The target was a putative multidrug export ATP-binding/permease protein, possibly just one domain of it: MGLYPLSAGRYTIDSTNYYDLSAESISHHIAIVLQDSEMFNMTLRENITLLRSVSEELLLKAVKVAQLEDVVTKLPDGLETLIGEKGYHLSGGERQRVGIARAICKNPEIIIFDEATSSLDSRTEGKIQSALEKELSKKTLIFIAHRVSTLKNVDIIYVFKGGRIVESGTFKSLGADSQSYFSHLYKLQAEHGGVSSTKK

The starting design was a 79-residue minibinder: SPAVLSPVDIKLEKDKPQILLVKGKGRQAGSKYSADSAPDSENVLYERDLGDNLVRISVKDNTIRIEVLDKALYEAEKQ

In silico complex, binder last:
């Protein structure tokens, strides 16, 4: 029986099922971080490593980049704290950060973030973005998102409308064109998702 | 293609705008991409040479394809 494509929501892959779309299911060169990450009844460490042999250095780098240090510090046994049904329950944002840490621990050449920070506030997302740029500068990082304001320091942007590329460029070049669809989205998102709406 | 090791297709939503952002040390294929050259196949967006492997990102319609290619086989197929 040969390899067959599997289709689950937004993804189709040749050799694995839907549960393998995480950092483990694709070539060792590529990891995909999904919007929601499944947690297992294991320690936090084991949820991050997925039982792979991961150096302590890489594990701590993953924790740092994913902004999990505060979570580790507040847990009763740190990284050894049990997660899941009979243990600690992670929030949606904490689960997203575990998903990011998982991808880093795979040590791929390319990490794809598919709406992977959508449940995080702007401050935490910004810290993760800065840490990714600083600590993973030699890797390729690909972000799929519908907000533009938090991802200014990227090498190229492709803008999709109706499922097709309509524009491409840098943040600066696209933003400088006042008639671009990018500029329209940026203004619209700045007005509705504005950083000054923090009084709630 | 026997050169493609583990392709992944990501389907984008058609009813709202989405943005693909790339930060990396690879080669952007923007000079090879043309908005008016949506020919019989995919538009290649990005390639990165990893030594034995080549990573390629392309798009067709609302689908982004990410491929890891055996570089030797890929180059042989190009000829």
């Amino acid at each position: 029986m040969g390899l067959y494509p599997l289709s689950a929501g937004r993804y189709t892959i040749d050799s694995t099922n839907y549960y393998d779309l995480s950092a483990e299911s694709i070539s060792h060169h590529i990891a995909i971080v999904l919007q929601d990450s499944e947690m297992f009844n294991m320690t936090l460490r084991e949820n991050i490593t997925l039982l792979r042999s991961v150096s302590e250095e890489l594990l701590l780098k993953a924790v740092k980049v994913a902004q999990l240090e505060d979570v580790v510090t507040k847990l009763p046994d740190g990284l050894e704290t049990l997660i899941g049904e009979k243990g600690y329950h992670l929030s949606g944002g904490e689960r997203q950060r575990v998903g990011i840490a998982r991808a880093i621990c795979k040590n791929p050449e390319i990490i794809i973030f598919d709406e992977a920070t959508s449940s995080l506030d702007s401050r935490t997302e910004g810290k993760i973005q800065s840490a990714l740029e600083k600590e993973l500068s030699k890797k390729t990082l690909i972000f799929i998102a519908h907000r533009v304001s938090t991802l200014k320091n990227v090498d190229i942007i492709y803008v999709f409308k109706g499922g097709r590329i309509v524009e491409s460029g840098t943040f600066k070049s696209l933003g400088a064109d006042s008639q671009s669809y990018f500029s329209h989205l940026y203004k619209l998102q700045a007005e509705h998702g504005g950083v000054s709406s923090t009084k709630k | 293609s026997p050169a493609v090791l583990s392709p992944v297709d990501i389907k984008l939503e058609k009813d709202k705008p989405q943005i693909l952002l790339v930060k990396g040390k690879g080669r952007q294929a923007g000079s090879k991409y043309s908005a008016d050259s949506a020919p019989d196949s995919e538009n290649v967006l990005y390639e990165r040479d990893l030594g034995d492997n080549l990573v390629r990102i392309s798009v067709k319609d609302n689908t982004i394809r990410i491929e890891v290619l055996d570089k030797a086989l890929y180059e042989a197929e190009k000829q």

At the site, the binder's second strand, positions 18 to 23, hydrogen-bonded backbone to backbone with target strands on either side, around L141 to A145 and D155 to F160. Other binder strands covered nonpolar target residues such as I110, I112 and I165.

All structures and binding outcomes here were computed, not measured in the lab. Changed positions are always the binder's, and the residues they touch are the target's.

## Variant 1: positions 19 and 23

The changes were I to P at position 19 and K to R at position 23. I19 had bonded to the backbone of A145 and touched V148, while K23 had paired with L141 and touched V154. The predicted effect was negative. Both backbone bonds survived and R23 reached F143 and N153, but binder D61 lost its salt bridge to target R164. Proline generally suits strands poorly, though either change could have been responsible.

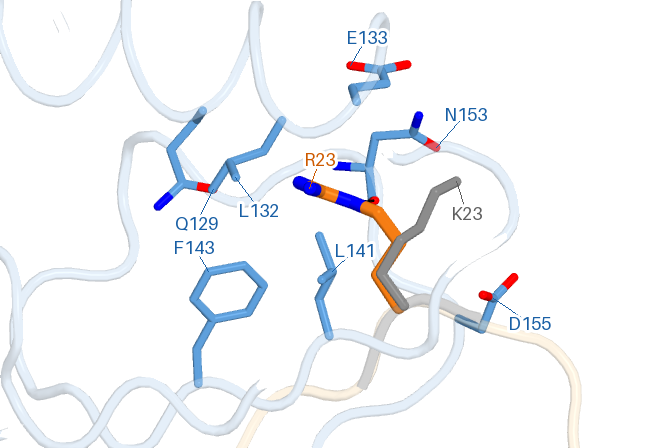
K to R at position 23 near target L141, F143 and N153, with the old side chain gray, the new one orange and target residues blue. Throughout, dashed lines are the polar contacts of just the one model drawn; only those that persist from model to model count as bonds in the text.

## Variant 2: position 13

E to K at position 13 reversed the charge of a loop residue that only grazed R10 and G163. The modelled interface held steady. K13 formed a salt bridge with E115, perhaps too exposed to matter, and the starting design remained the running best.

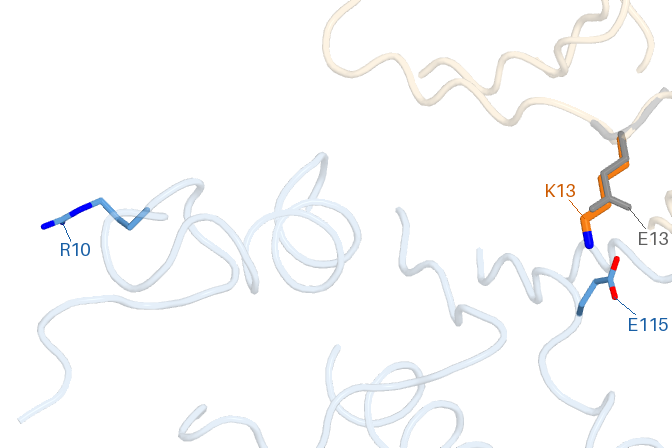
E to K at position 13, with target R10 and E115.

## Variant 3: positions 13, 24 and 50

This variant combined E to Q at position 13, G to R at position 24 and L to I at position 50. E13 was peripheral, G24's backbone bonded to D155, and L50 rested against H29 and E109. The modelled interface deteriorated. R24 kept the bond and I50 added I110, but binder R48 lost its hydrogen bond to E109. Replacing a flexible glycine may have strained the loop.

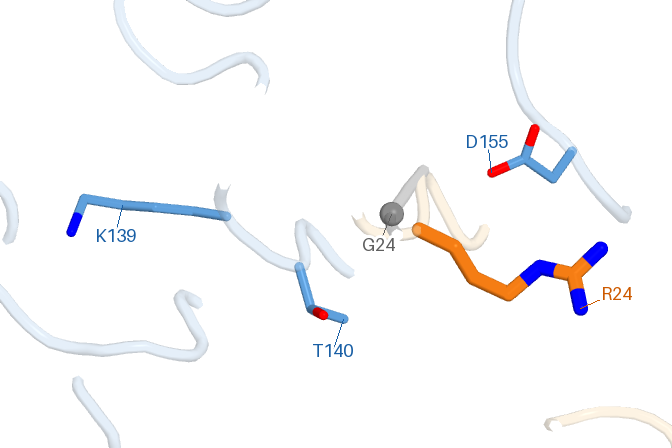
G to R at position 24, with target K139, T140 and D155.

## Variant 4: position 11

K to T at position 11 replaced a first-strand residue with no lasting target contact. The predicted effect was neutral, so the change was dropped. T11 paired with the backbone of R10, but such a bond needs no particular side chain.

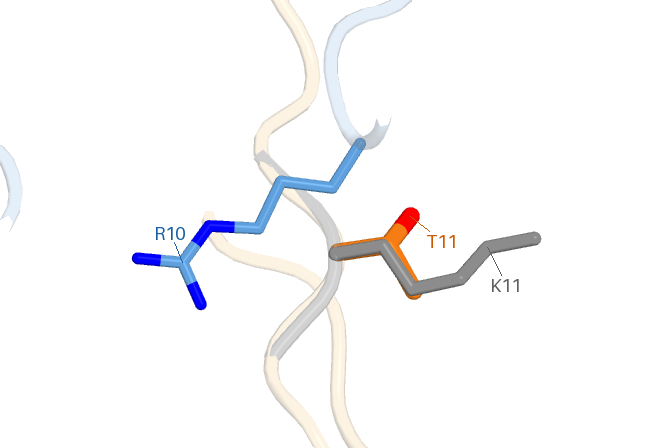
K to T at position 11, beside target R10.

## Variant 5: positions 18 and 21

Here the changes were Q to H at position 18 and L to A at position 21. Q18 had paired with F160, and L21 had paired with F143 while touching L151, V154 and I157. The predicted effect was positive, making this the running best. Both pairings persisted. A21 no longer reached I157, while binder I19 gained L151 and V159. The strand may have settled differently, but neither change could be credited individually.

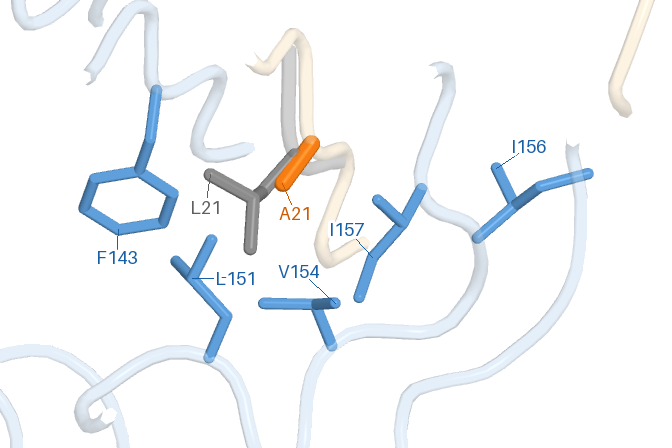
L to A at position 21, among target F143, L151, V154 and I157.

## Variant 6: positions 20, 22 and 50

The changes were L to R at position 20, V to L at position 22 and L to Y at position 50. L20 had lain against Y158 and F160, V22 against I142 and I156, and L50 against H29 and E109. The modelled interface deteriorated sharply. No reliable binding arrangement emerged, so the new contacts were unknown. A charge at the greasy position 20 was a plausible cause, as was crowding from the larger side chains.

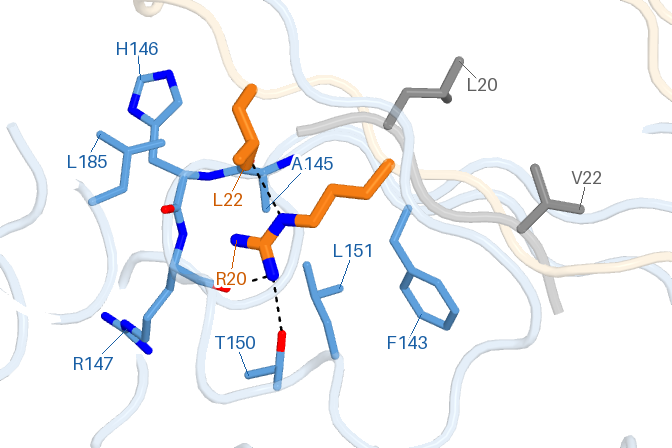
L to R at position 20 and V to L at position 22, with target F143, A145 and L151.

## Variant 7: position 2

P to K at position 2 altered a residue near the binder's N-terminus that had no steady partner. The modelled interface was essentially unchanged. K2 found no partner either, which probably explained the tie, and the running best stood.

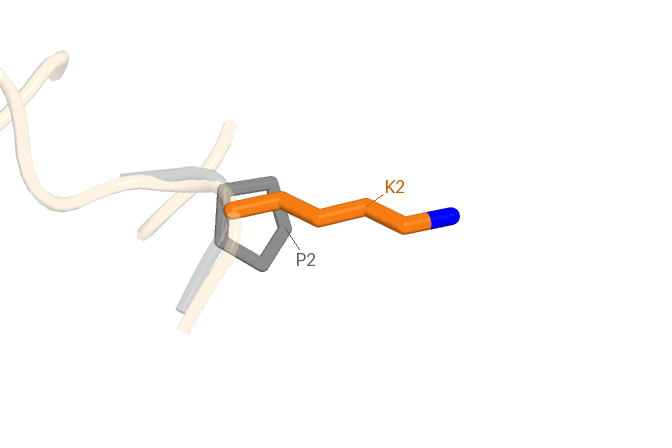
P to K at position 2, with no target residue close enough to draw.

## Variant 8: positions 18 and 20

H to E at position 18 came with L to I at position 20. H18 had paired with F160, and L20 had touched Y158 and F160. The predicted effect was negative. E18 gained a salt bridge with R10, while I20 traded its packing against Y158 for I144. Isoleucine branches next to the backbone and may have fitted less well, although the two changes were not separated.

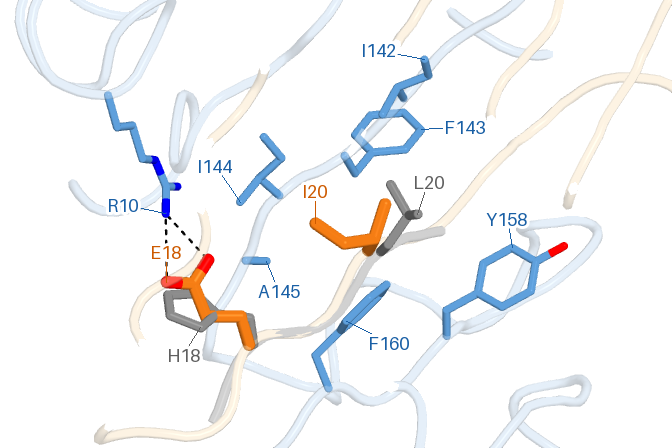
L to I at position 20 and H to E at position 18, with target R10, I144, Y158 and F160.

## Variant 9: positions 9, 12 and 20

This variant made D to E at position 9, L to M at position 12 and L to V at position 20. D9 had paired with T12, and both leucines had touched F160, with L20 also against Y158. The modelled interface deteriorated. E9 lost its pairing, M12 retained F160, and V20 no longer packed against Y158. Weaker strand pairing or the shorter valine could each have contributed.

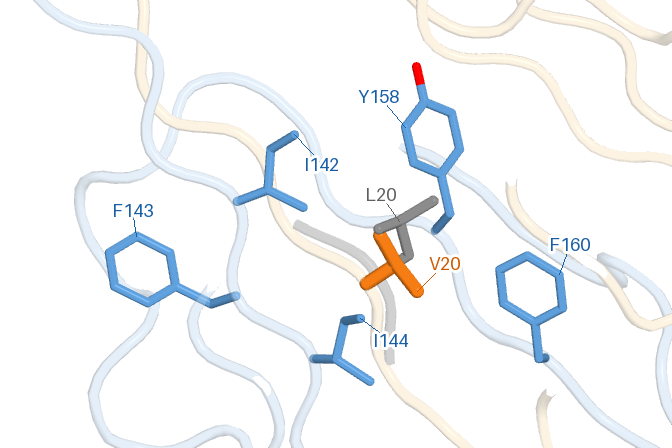
L to V at position 20, with target I144, Y158 and F160.

## Variant 10: positions 9, 11 and 12

The changes were D to Y at position 9, K to S at position 11 and L to G at position 12. In the running best, D9 and K11 paired with T12 and R10, and L12 leaned on F160. The predicted effect was strongly negative. None of the replacements held a steady contact, the binder shifted, and its V8 and I10 left target I32 and I144. This stretch seemed to help hold the binder in place.

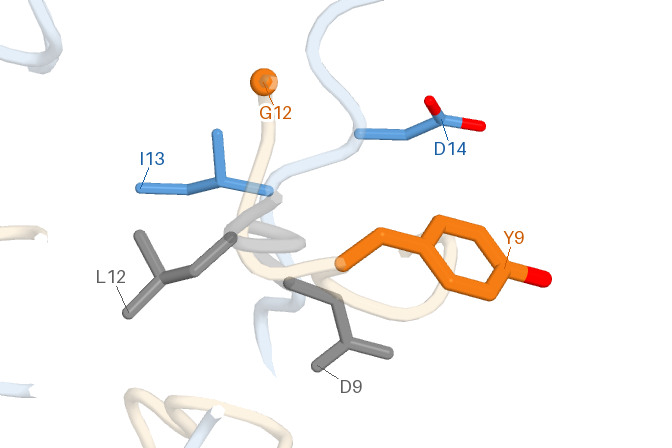
D to Y at position 9 and L to G at position 12 near target I13 and D14, with the old binder laid onto the new pose.

## Variant 11: position 21

A to L at position 21 restored the original residue where alanine had touched F143, L151 and V154. The predicted effect was neutral, and alanine stayed. L21 reached S149 and I157 but lost L151. Either nonpolar residue apparently served, suggesting that variant 5 owed more to its histidine than to its alanine.

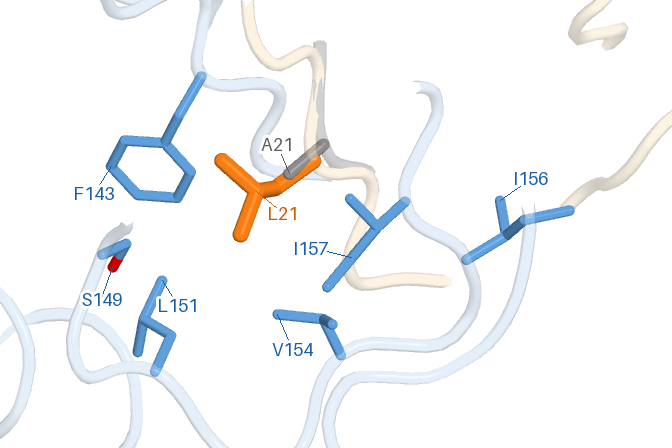
A to L at position 21, with target F143, S149, V154 and I157.

## Variant 12: position 12

L to E at position 12 put a charge in place of the loop residue resting on F160. The modelled interface deteriorated severely. E12 made no lasting contact, the binder moved, and its V8 and I10 again lost target I32 and I144. Since methionine had kept the F160 contact while glycine and glutamate had not, this position probably needed a sizeable nonpolar anchor.

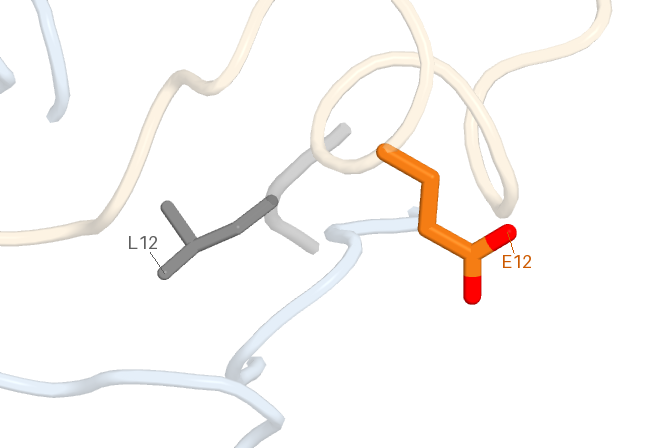
L to E at position 12, with the old binder laid onto the new pose and no target residue close enough to draw.

## Variant 13: positions 19 and 53

I to R at position 19 was paired with N to T at position 53. I19 had sat among A145, V148, L151 and V159, and N53 had hydrogen-bonded to H29. The predicted effect was negative. R19 bonded to the backbone of H146 and reached I157 and F182, while T53 only brushed H29. A charge among nonpolar residues, or the lost H29 bond, may have outweighed the added reach.

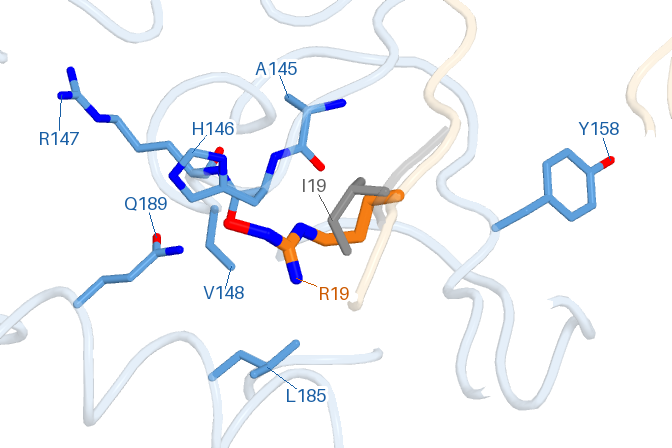
I to R at position 19, with target A145, H146 and V148.

## Variant 14: positions 2, 18 and 45

The changes were P to K at position 2, H to E at position 18 and L to I at position 45. P2 had no steady partner, H18 paired with F160, and L45 touched Y158 and I165. The modelled interface improved, and all three changes entered the running best. K2 stayed free, I45 kept leucine's contacts, and salt bridges joined binder E18 to target R10 and binder K23 to target D155. Charge pairing may have helped, but neither E18 nor I45 was tested alone. E18's presence here made I20 the likelier problem in variant 8.

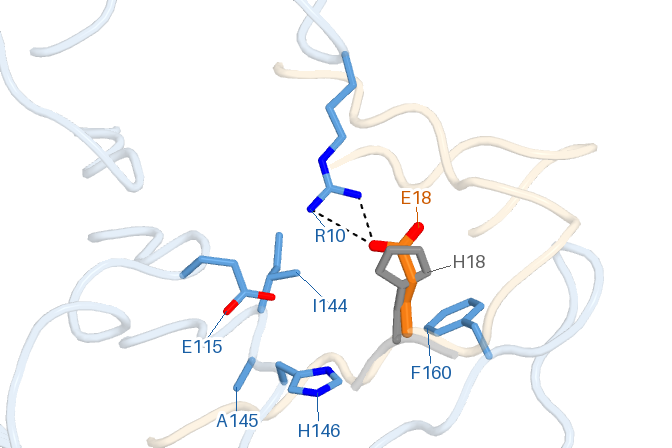
H to E at position 18, with target R10 and F160.

## Variant 15: position 29

A to I at position 29 enlarged a loop residue that made no regular target contact. The modelled interface neither improved nor deteriorated. I29 also stayed clear of the target, presumably leaving its extra bulk unused, and was not kept.

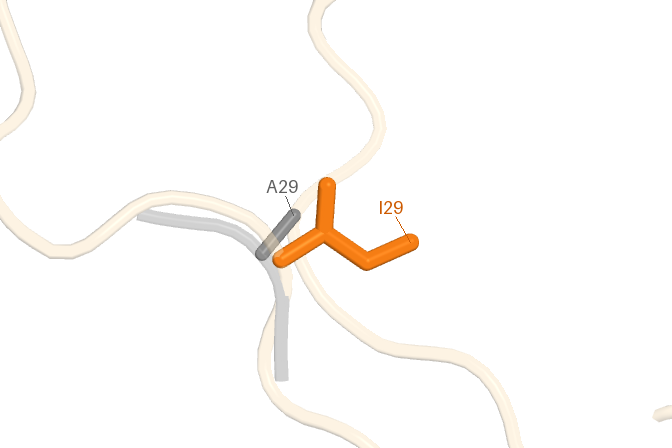
A to I at position 29, with no target residue close enough to draw.

## Variant 16: position 7

P to A at position 7 replaced a first-strand proline lying against D14. The predicted effect was positive, giving a new running best. A7 formed a backbone hydrogen bond with D14, and binder I66 gained contact with I110. Alanine has the backbone NH that proline lacks, which likely let the strand pairing extend.

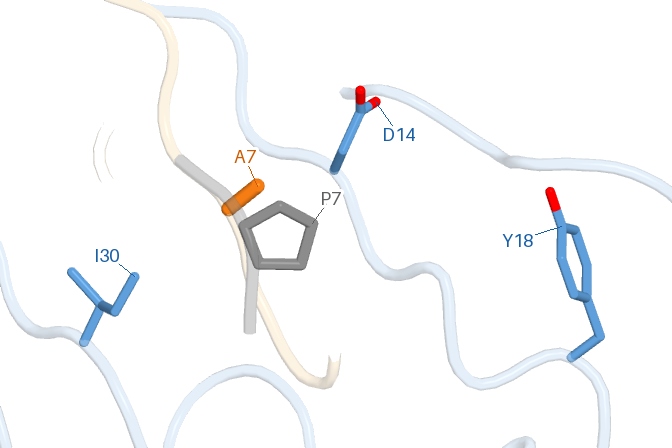
P to A at position 7, with target D14, Y18 and I30.

## Variant 17: position 6

S to L at position 6 put a larger, nonpolar residue where serine had touched H29 and I30. The predicted effect was neutral, so serine stayed. L6 kept I30 and exchanged H29 for S15, apparently rearranging contacts without a net gain.

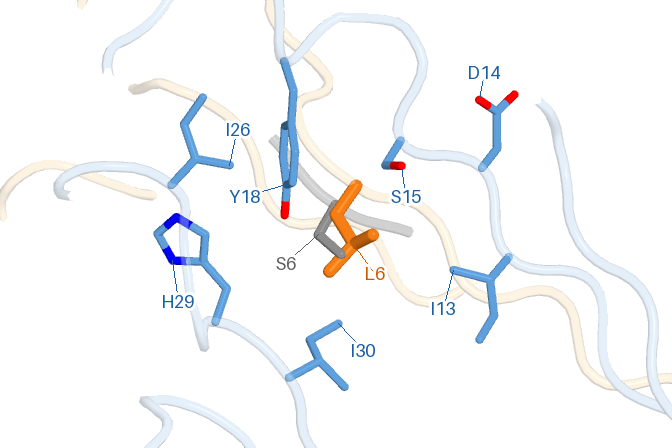
S to L at position 6, with target S15, H29 and I30.

## Variant 18: positions 14 and 21

This variant combined K to N at position 14 with A to N at position 21. K14 had skimmed G162 and G163, and A21 had touched L151 and V154. The modelled interface deteriorated. N14 remained peripheral, while N21 kept alanine's contacts and also packed against F143. Burying a polar amide where alanine and leucine had both served was the likelier cost, though it was not isolated.

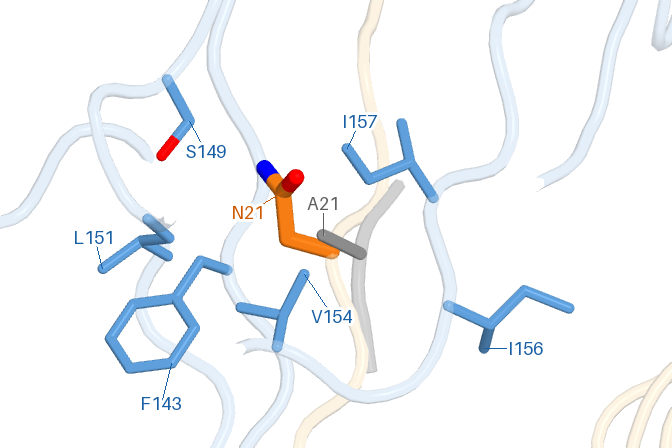
A to N at position 21, among target F143, L151 and V154.

## The resulting design

The overall best was variant 16: SKAVLSAVDIKLEKDKPEILAVKGKGRQAGSKYSADSAPDSENVIYERDLGDNLVRISVKDNTIRIEVLDKALYEAEKQ

It differed from the start at binder residues K2, A7, E18, A21 and I45. Its modelled interface was greatly improved and was predicted with confidence.

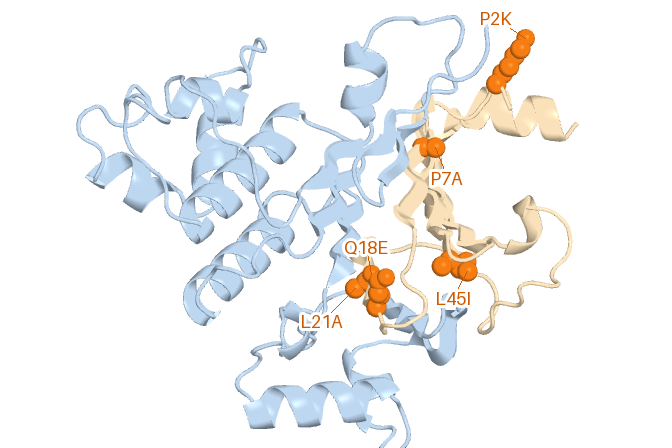
The whole final complex, with the target pale blue, the binder pale orange and side chains that differ from the start as orange spheres.

## What the target wanted

The predictions favored a binder that paired strands with the target: positions 18 to 23 between the target's L141 to A145 and D155 to F160 segments, and positions 7, 9 and 11 along target D14, T12 and R10. Alanine outdid proline at position 7, probably by freeing the backbone to bond.

Among side chains, the clearest predicted need was a nonpolar anchor at position 12, with leucine against target F160. The best design also kept I19, L20 and V22 on nonpolar target surfaces, while position 21 accepted alanine or leucine. Glutamate at position 18 complemented target R10, although its own contribution remained uncertain. Single changes at positions 2, 6, 11, 13 and 29 made little predicted difference.

The predictions argued most directly against glutamate at position 12. Less certainly, because these came with other changes, they disfavored glycine there, proline or arginine at position 19, asparagine at position 21, and arginine, isoleucine or valine in place of L20.